The target is a Bacillota protein containing a peptidase S24/S26A/S26B/S26C domain: MQIKNTSINDLYPVIAQLLENQDVKLIIKGNSMYPLLRSNVDSVVLTKKNKIKKYDVLFYKRENGEYIIHRLIGKKDNAFSMAGDFETELEYPIYEHQVIAVIRSFYRGKKHISCSNLLYKAYSFLWVMLFPNRSLIIAAIKKARYALQNKRWKLL

The starting design was a 92-residue minibinder: GPERIGKILASLKKKEDIDKYVDEFKEIKNKLPAKAFIMITKGFLMKVKKSPDPDKKETLFLMLIFKAVSSDKEVTNSLLKHFEGVEAINAQ

The site combined a helix with the edge of a strand. The binder's fourth helix lay along the target's helical stretch from Asp10 to Leu18. The binder's tail ran beside the target's strand, making backbone hydrogen bonds to Asp23, Lys25 and Ile27. Between helix and strand, the target's Ile8, Leu11 and Leu26 formed a hydrophobic patch.

Nothing was measured in a lab: all structures and outcomes here are computed predictions. Each mutant was built on the best design so far, the incumbent, and compared with it.

## Mutant 1: K49R, L80I, E84Y

The binder's Lys49 formed a salt bridge with the target's Asp10, Leu80 rested on the target's Leu11, and Glu84 made a backbone hydrogen bond to the target's Thr6. The mutant was predicted to fall far short of the incumbent. It had no reliable docked position, so no single mutation could be blamed.

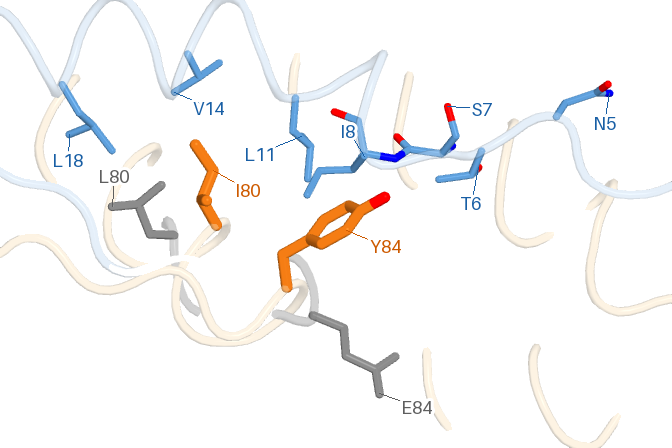
E84Y and L80I near the target's Thr6 and Leu11, with old side chains gray, new ones orange and target residues blue. The close-ups each come from a single predicted structure, whose polar contacts are dashed; the text follows the consensus of the predictions, so the two can differ.

## Mutant 2: I89V

Ile89, in the binder's strand, bonded to the backbone of the target's Asp23 and packed against Asp23 and Lys25. Valine likely made a tighter binder, and I89V was carried forward. It kept those contacts and added the target's Val45, while the binder's Asn90 gained a hydrogen bond to the target's Arg104. A smaller residue that still suits a strand may have let the tail settle closer.

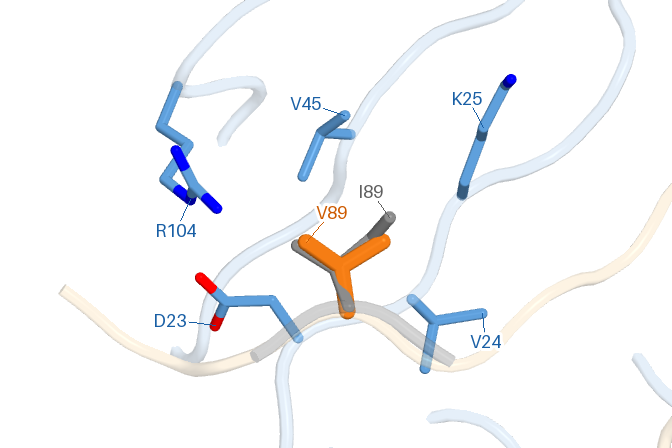
I89V beside the target's Asp23, Lys25, Val45 and Arg104.

## Mutant 3: F83Y

The binder's loop residue Phe83 lay against the target's Thr6 and Leu11. In a word, the prediction for tyrosine was worse. The ring kept both contacts and also touched the target's Asp10. Its hydroxyl may have been awkward to accommodate, though the contacts offered no clear explanation.

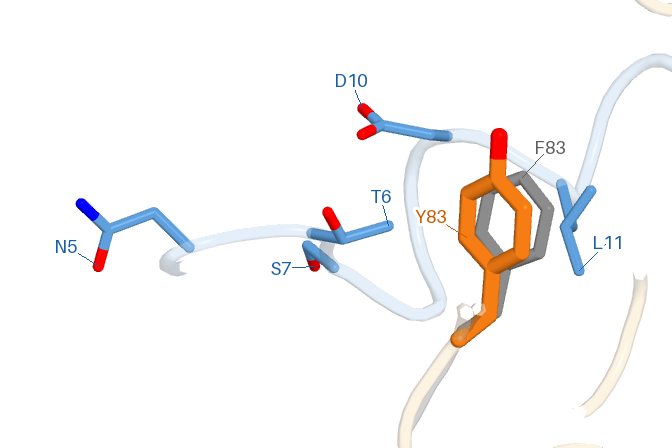
F83Y near the target's Thr6, Asp10 and Leu11.

## Mutant 4: E58D, H82Y, A88T

The binder's Glu58 sat against the target's like-charged Asp10, His82 hydrogen-bonded to the target's Thr6, and Ala88 grazed the target's Gln22 and Asp23. The computed verdict was an impaired binder. Thr88 packed on Gln22, but Asp58 and Tyr82 made no lasting contact. The binder's Lys49 lost its salt bridge, and its Phe66 and Leu80 left the target's Leu11. These losses probably outweighed the gains, including a new contact from the binder's Val86 to the target's Ile15.

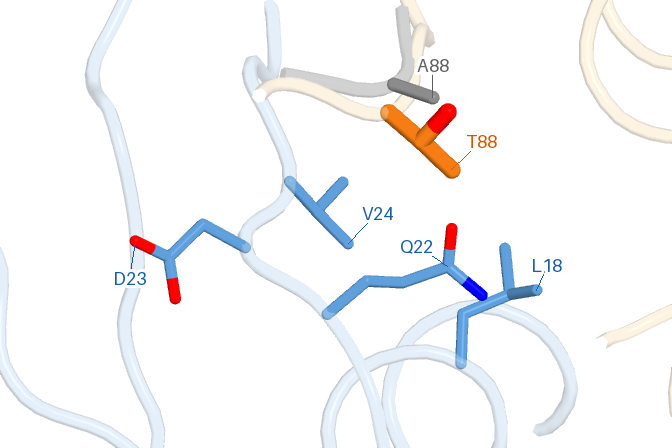
A88T beside the target's Gln22 and Asp23.

## Mutant 5: S70T, N77K, E87Q

The binder's Ser70 brushed the target's Asn21, and Asn77 had no regular partner. Glu87 held the target's Lys25 through backbone bonding, packing and a salt bridge. This mutant was predicted to do far worse than the incumbent, and had no convincing placement. Removing the charge opposite Lys25 was a plausible cause, but the mutations were not separated.

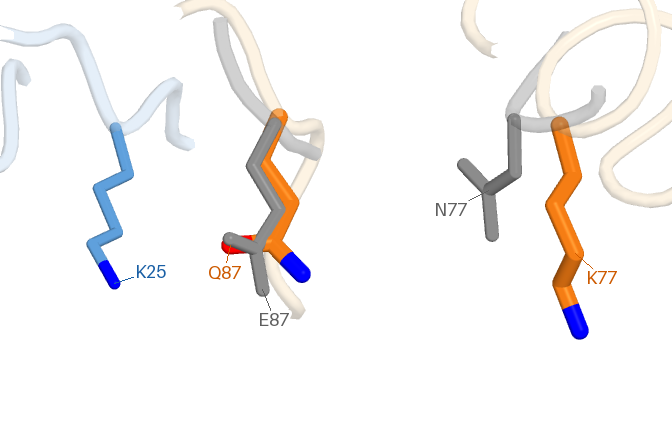
E87Q and N77K, shown with the target's Lys25.

## Mutant 6: M63I

Met63, on the binder's fourth helix, covered the target's Pro13 and Val14 and had a hydrogen bond involving backbone with the target's Gln17. Isoleucine likely loosened binding. Only the Val14 contact survived, and the binder's Val89 came off the target's Lys25. A shorter, branched side chain probably could not follow the surface as flexible methionine did.

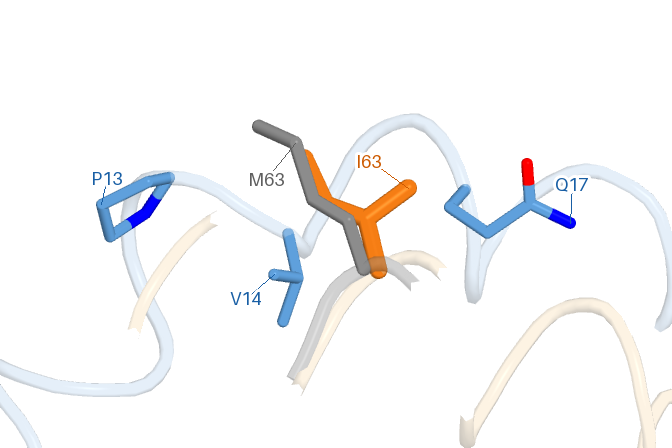
M63I facing the target's Pro13, Val14 and Gln17.

## Mutant 7: V86T

The binder's Val86 pointed into the target's patch of Ile8, Leu11 and Leu26. The prediction for threonine came down to much worse, with no dependable bound arrangement. Threonine is nearly the same shape as valine but swaps a methyl for a hydroxyl. The likely problem was burying that polar group among hydrocarbon side chains.

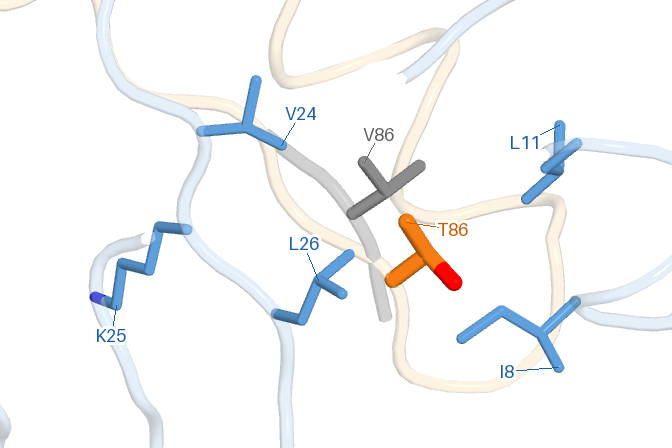
V86T among the target's Ile8, Leu11 and Leu26.

## Mutant 8: A34D

Ala34, in the binder's third helix, had no consistent contact with the target. The computed verdict was an improved binder, and A34D joined I89V in the incumbent. Aspartate made no consistent contact either, so the interface did not explain the gain. An effect on the binder's own fold or charge was possible.

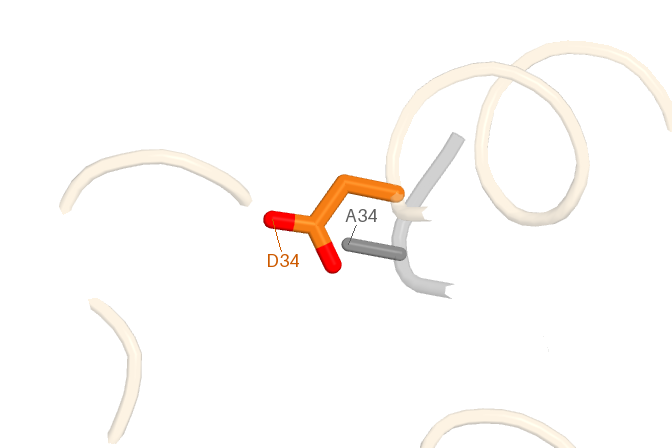
A34D, with no target residue close enough to draw.

## Mutant 9: E58K, F83Y, E84P

The binder's Glu58 still faced the target's Asp10, Phe83 touched the target's Thr6, Asp10 and Leu11, and Glu84 bonded to the Thr6 backbone. The mutant was predicted to outperform the incumbent, and all three mutations were kept.

Lys58 formed a salt bridge with Asp10 as the binder's Lys49 lost its own. Tyr83 packed on Thr6 and Leu11. Pro84 only skimmed the target's Ile8, while the binder's His82 picked up a hydrogen bond to Thr6. Turning repulsion into attraction at Asp10 was an appealing explanation, and proline may have stiffened the loop, but neither was tested alone. F83Y by itself had hurt, so it was either carried by the others or suited this new setting.

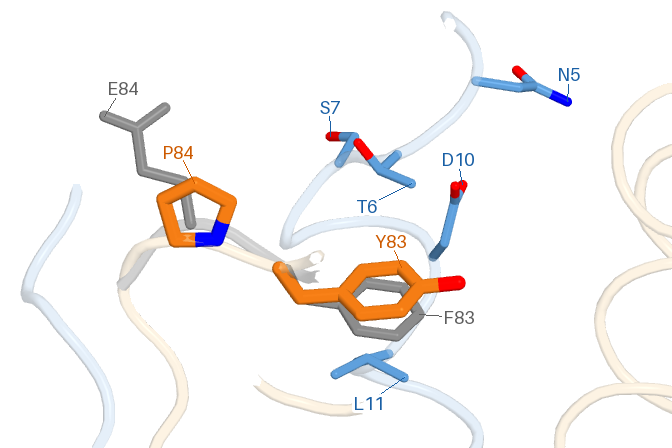
F83Y and E84P near the target's Thr6, Asp10 and Leu11.

## Mutant 10: V86Y

The binder's Val86 remained seated on the target's Ile8, Leu11 and Leu26. Tyrosine likely made a far looser binder. It kept those contacts, reached the target's Tyr12 and Ile15, and hydrogen-bonded to the backbone of Ile8 and Tyr12. However, the binder's Val89 lost the target's Val24. Despite its extra contacts, the bulky ring may have strained the strand pairing.

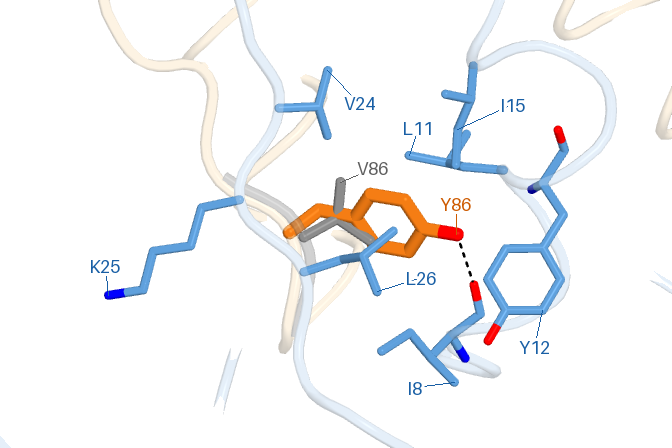
V86Y among the target's Ile8, Leu11, Tyr12, Ile15 and Leu26.

## Mutant 11: K42L, F66I, V86L

The binder's Lys42 touched the target's Ile3, Phe66 spanned the target's Leu11, Val14 and Leu18, and Val86 occupied the hydrophobic patch. The one-word prediction was worse. Leu42 lost Ile3, and Ile66 traded Leu11 for the target's Gln17, while Leu86 extended to the target's Ile15 and Val24. Losing the broad aromatic ring or the Ile3 contact may have cost more than leucine added.

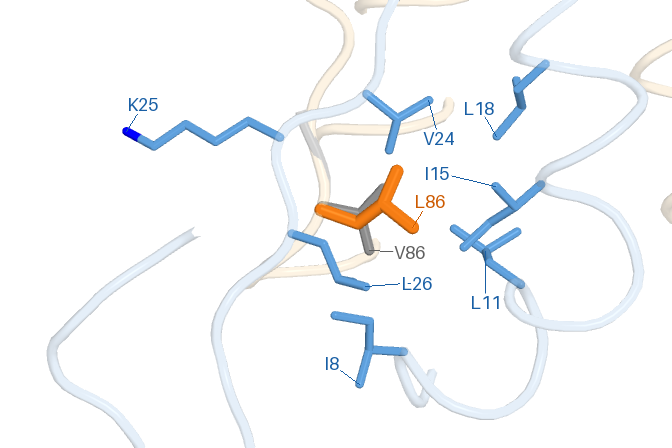
V86L among the target's Ile8, Leu11, Ile15, Val24 and Leu26.

## Mutant 12: K42M, V86L, V89H

The binder's Lys42 lay on the target's Ile3, Val86 on the hydrophobic patch, and Val89 on the target's Asp23 and Val24. The computed verdict was an equivalent binder, so the incumbent stayed. Met42 retained Ile3, and Leu86 again reached further. His89 added the target's Lys25, Val45 and Tyr107, hydrogen-bonding to the last, but the binder's Asn90 and Gln92 let go of the target's Arg104. Gains and losses may have cancelled.

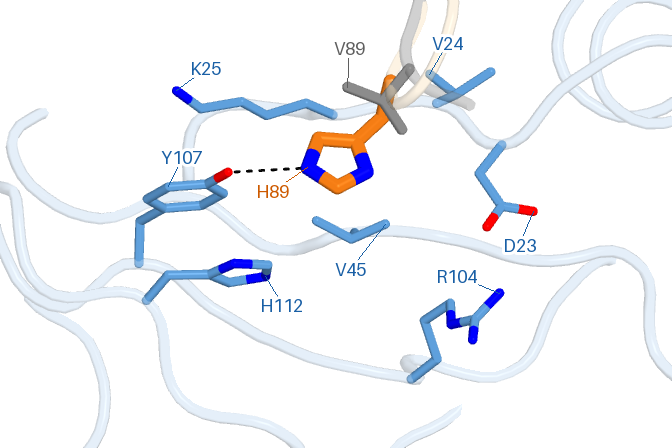
V89H near the target's Asp23, Lys25, Val45, Arg104 and Tyr107.

## Mutant 13: E87F

The binder's Glu87 packed on the target's Lys25 and bonded to its backbone. Phenylalanine was predicted to perform far below the incumbent, with no trustworthy docking. Both mutants lacking this glutamate had now fared very poorly. That suggested a negative charge near Lys25 mattered, although the incumbent no longer showed a salt bridge there.

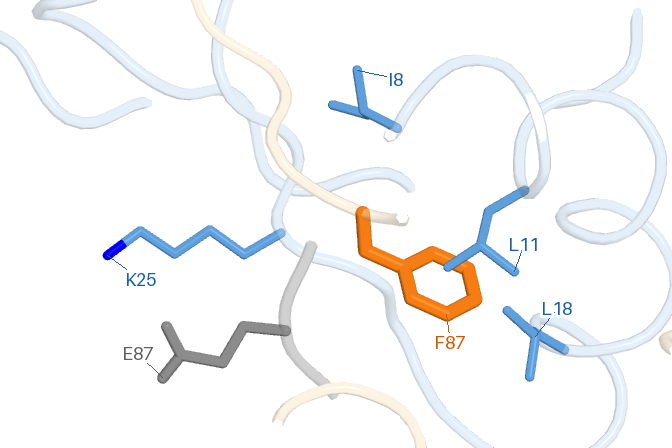
E87F laid onto the earlier design's pose, with the target's Lys25, Ile8, Leu11 and Leu18.

## Mutant 14: T59I

Thr59, on the binder's fourth helix, rested against the target's Pro13. Isoleucine likely weakened binding. It touched the same proline and found no new partner, while the binder's Val89 lost the target's Val24. Extra bulk may have nudged the binder out of position, but the local contacts did not show why.

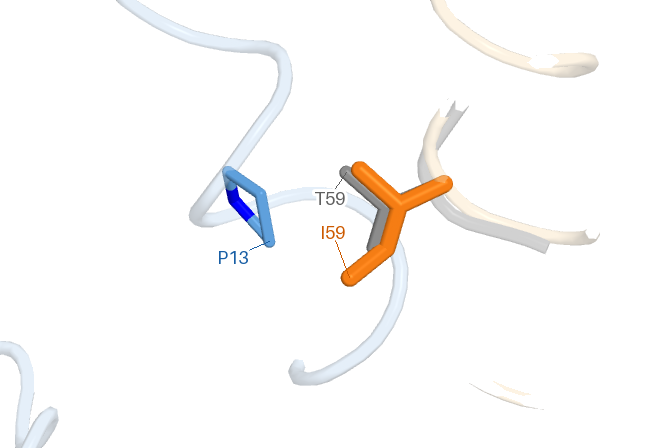
T59I against the target's Pro13.

## Mutant 15: M46L

Met46, on the binder's third helix, packed against the target's Ile3. In a word, the prediction was neutral, and methionine stayed. Leucine made the same contact, suggesting that either hydrophobic side chain could serve this edge of the site.

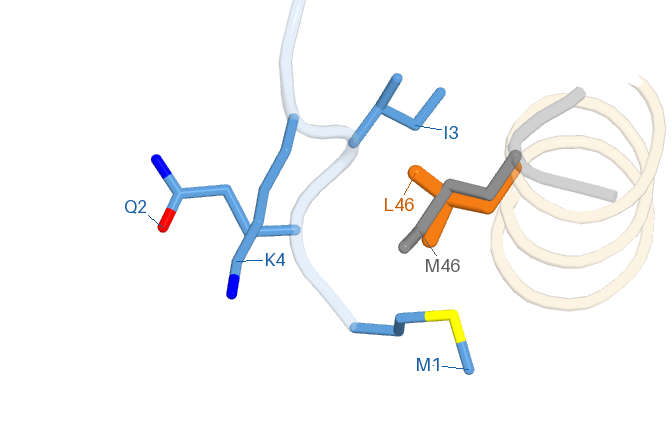
M46L beside the target's Ile3 and neighboring residues.

## Mutant 16: L62A

The binder's Leu62 lay against the target's Asp10. The computed verdict was a severely impaired binder. Alanine lost that contact and only grazed the target's Val14 and Gln17, although the binder's Leu80 regained the target's Leu11. Removing most of the side chain probably left a gap between the helices.

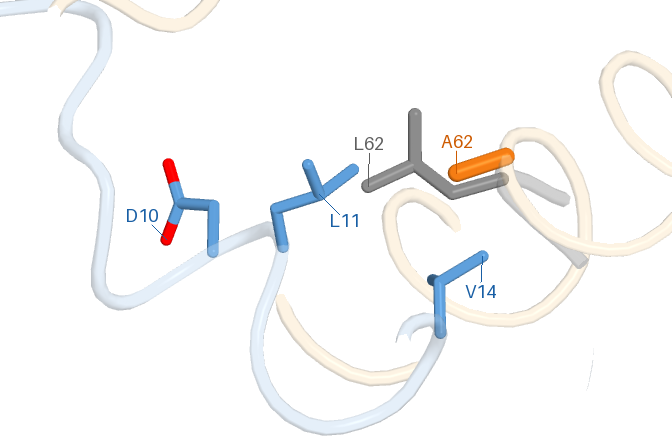
L62A near the target's Asp10, Leu11 and Val14.

## What this target wants

The best design was mutant 9, carrying A34D, E58K, F83Y, E84P and I89V. It was predicted to bind far better than the start, with a confidently modelled interface.

Its sequence was: GPERIGKILASLKKKEDIDKYVDEFKEIKNKLPDKAFIMITKGFLMKVKKSPDPDKKKTLFLMLIFKAVSSDKEVTNSLLKHYPGVEAVNAQ

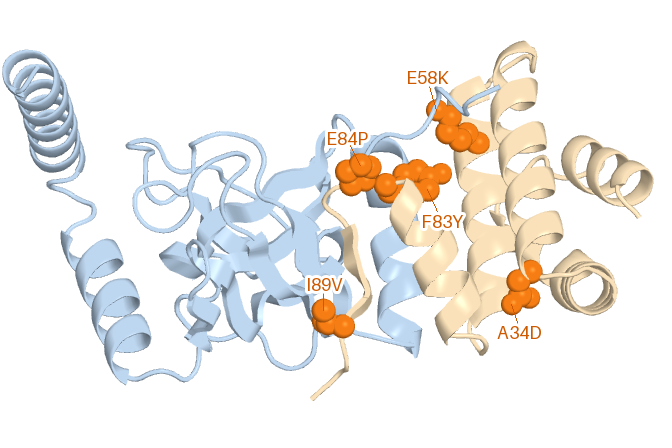
The final complex, with the target pale blue, the binder pale orange and side chains that differ from the start as orange spheres.

The predictions favored a binder strand paired with the target's edge from Asp23 to Ile27. Binder position 86 needed a modest hydrophobic side chain for the target's Ile8, Leu11 and Leu26: valine suited it, leucine was tolerated in one combination, and threonine and tyrosine did very poorly. Glutamate was favored at 87, opposite the target's Lys25, and valine over isoleucine at 89.

Against the target's helix, the predictions favored keeping the binder's Thr59, Leu62, Met63 and, less certainly, Phe66. Lysine at 58, opposite the target's Asp10, belonged to the best combination along with the binder's Tyr83 and Pro84. The binder's Asp34 helped without an evident contact.

The changes to avoid were polarity or a large ring in the hydrophobic patch, loss of the binder's Glu87, shrinking its Leu62, and isoleucine at 59 or 63. Extra contacts alone did not ensure better predicted binding.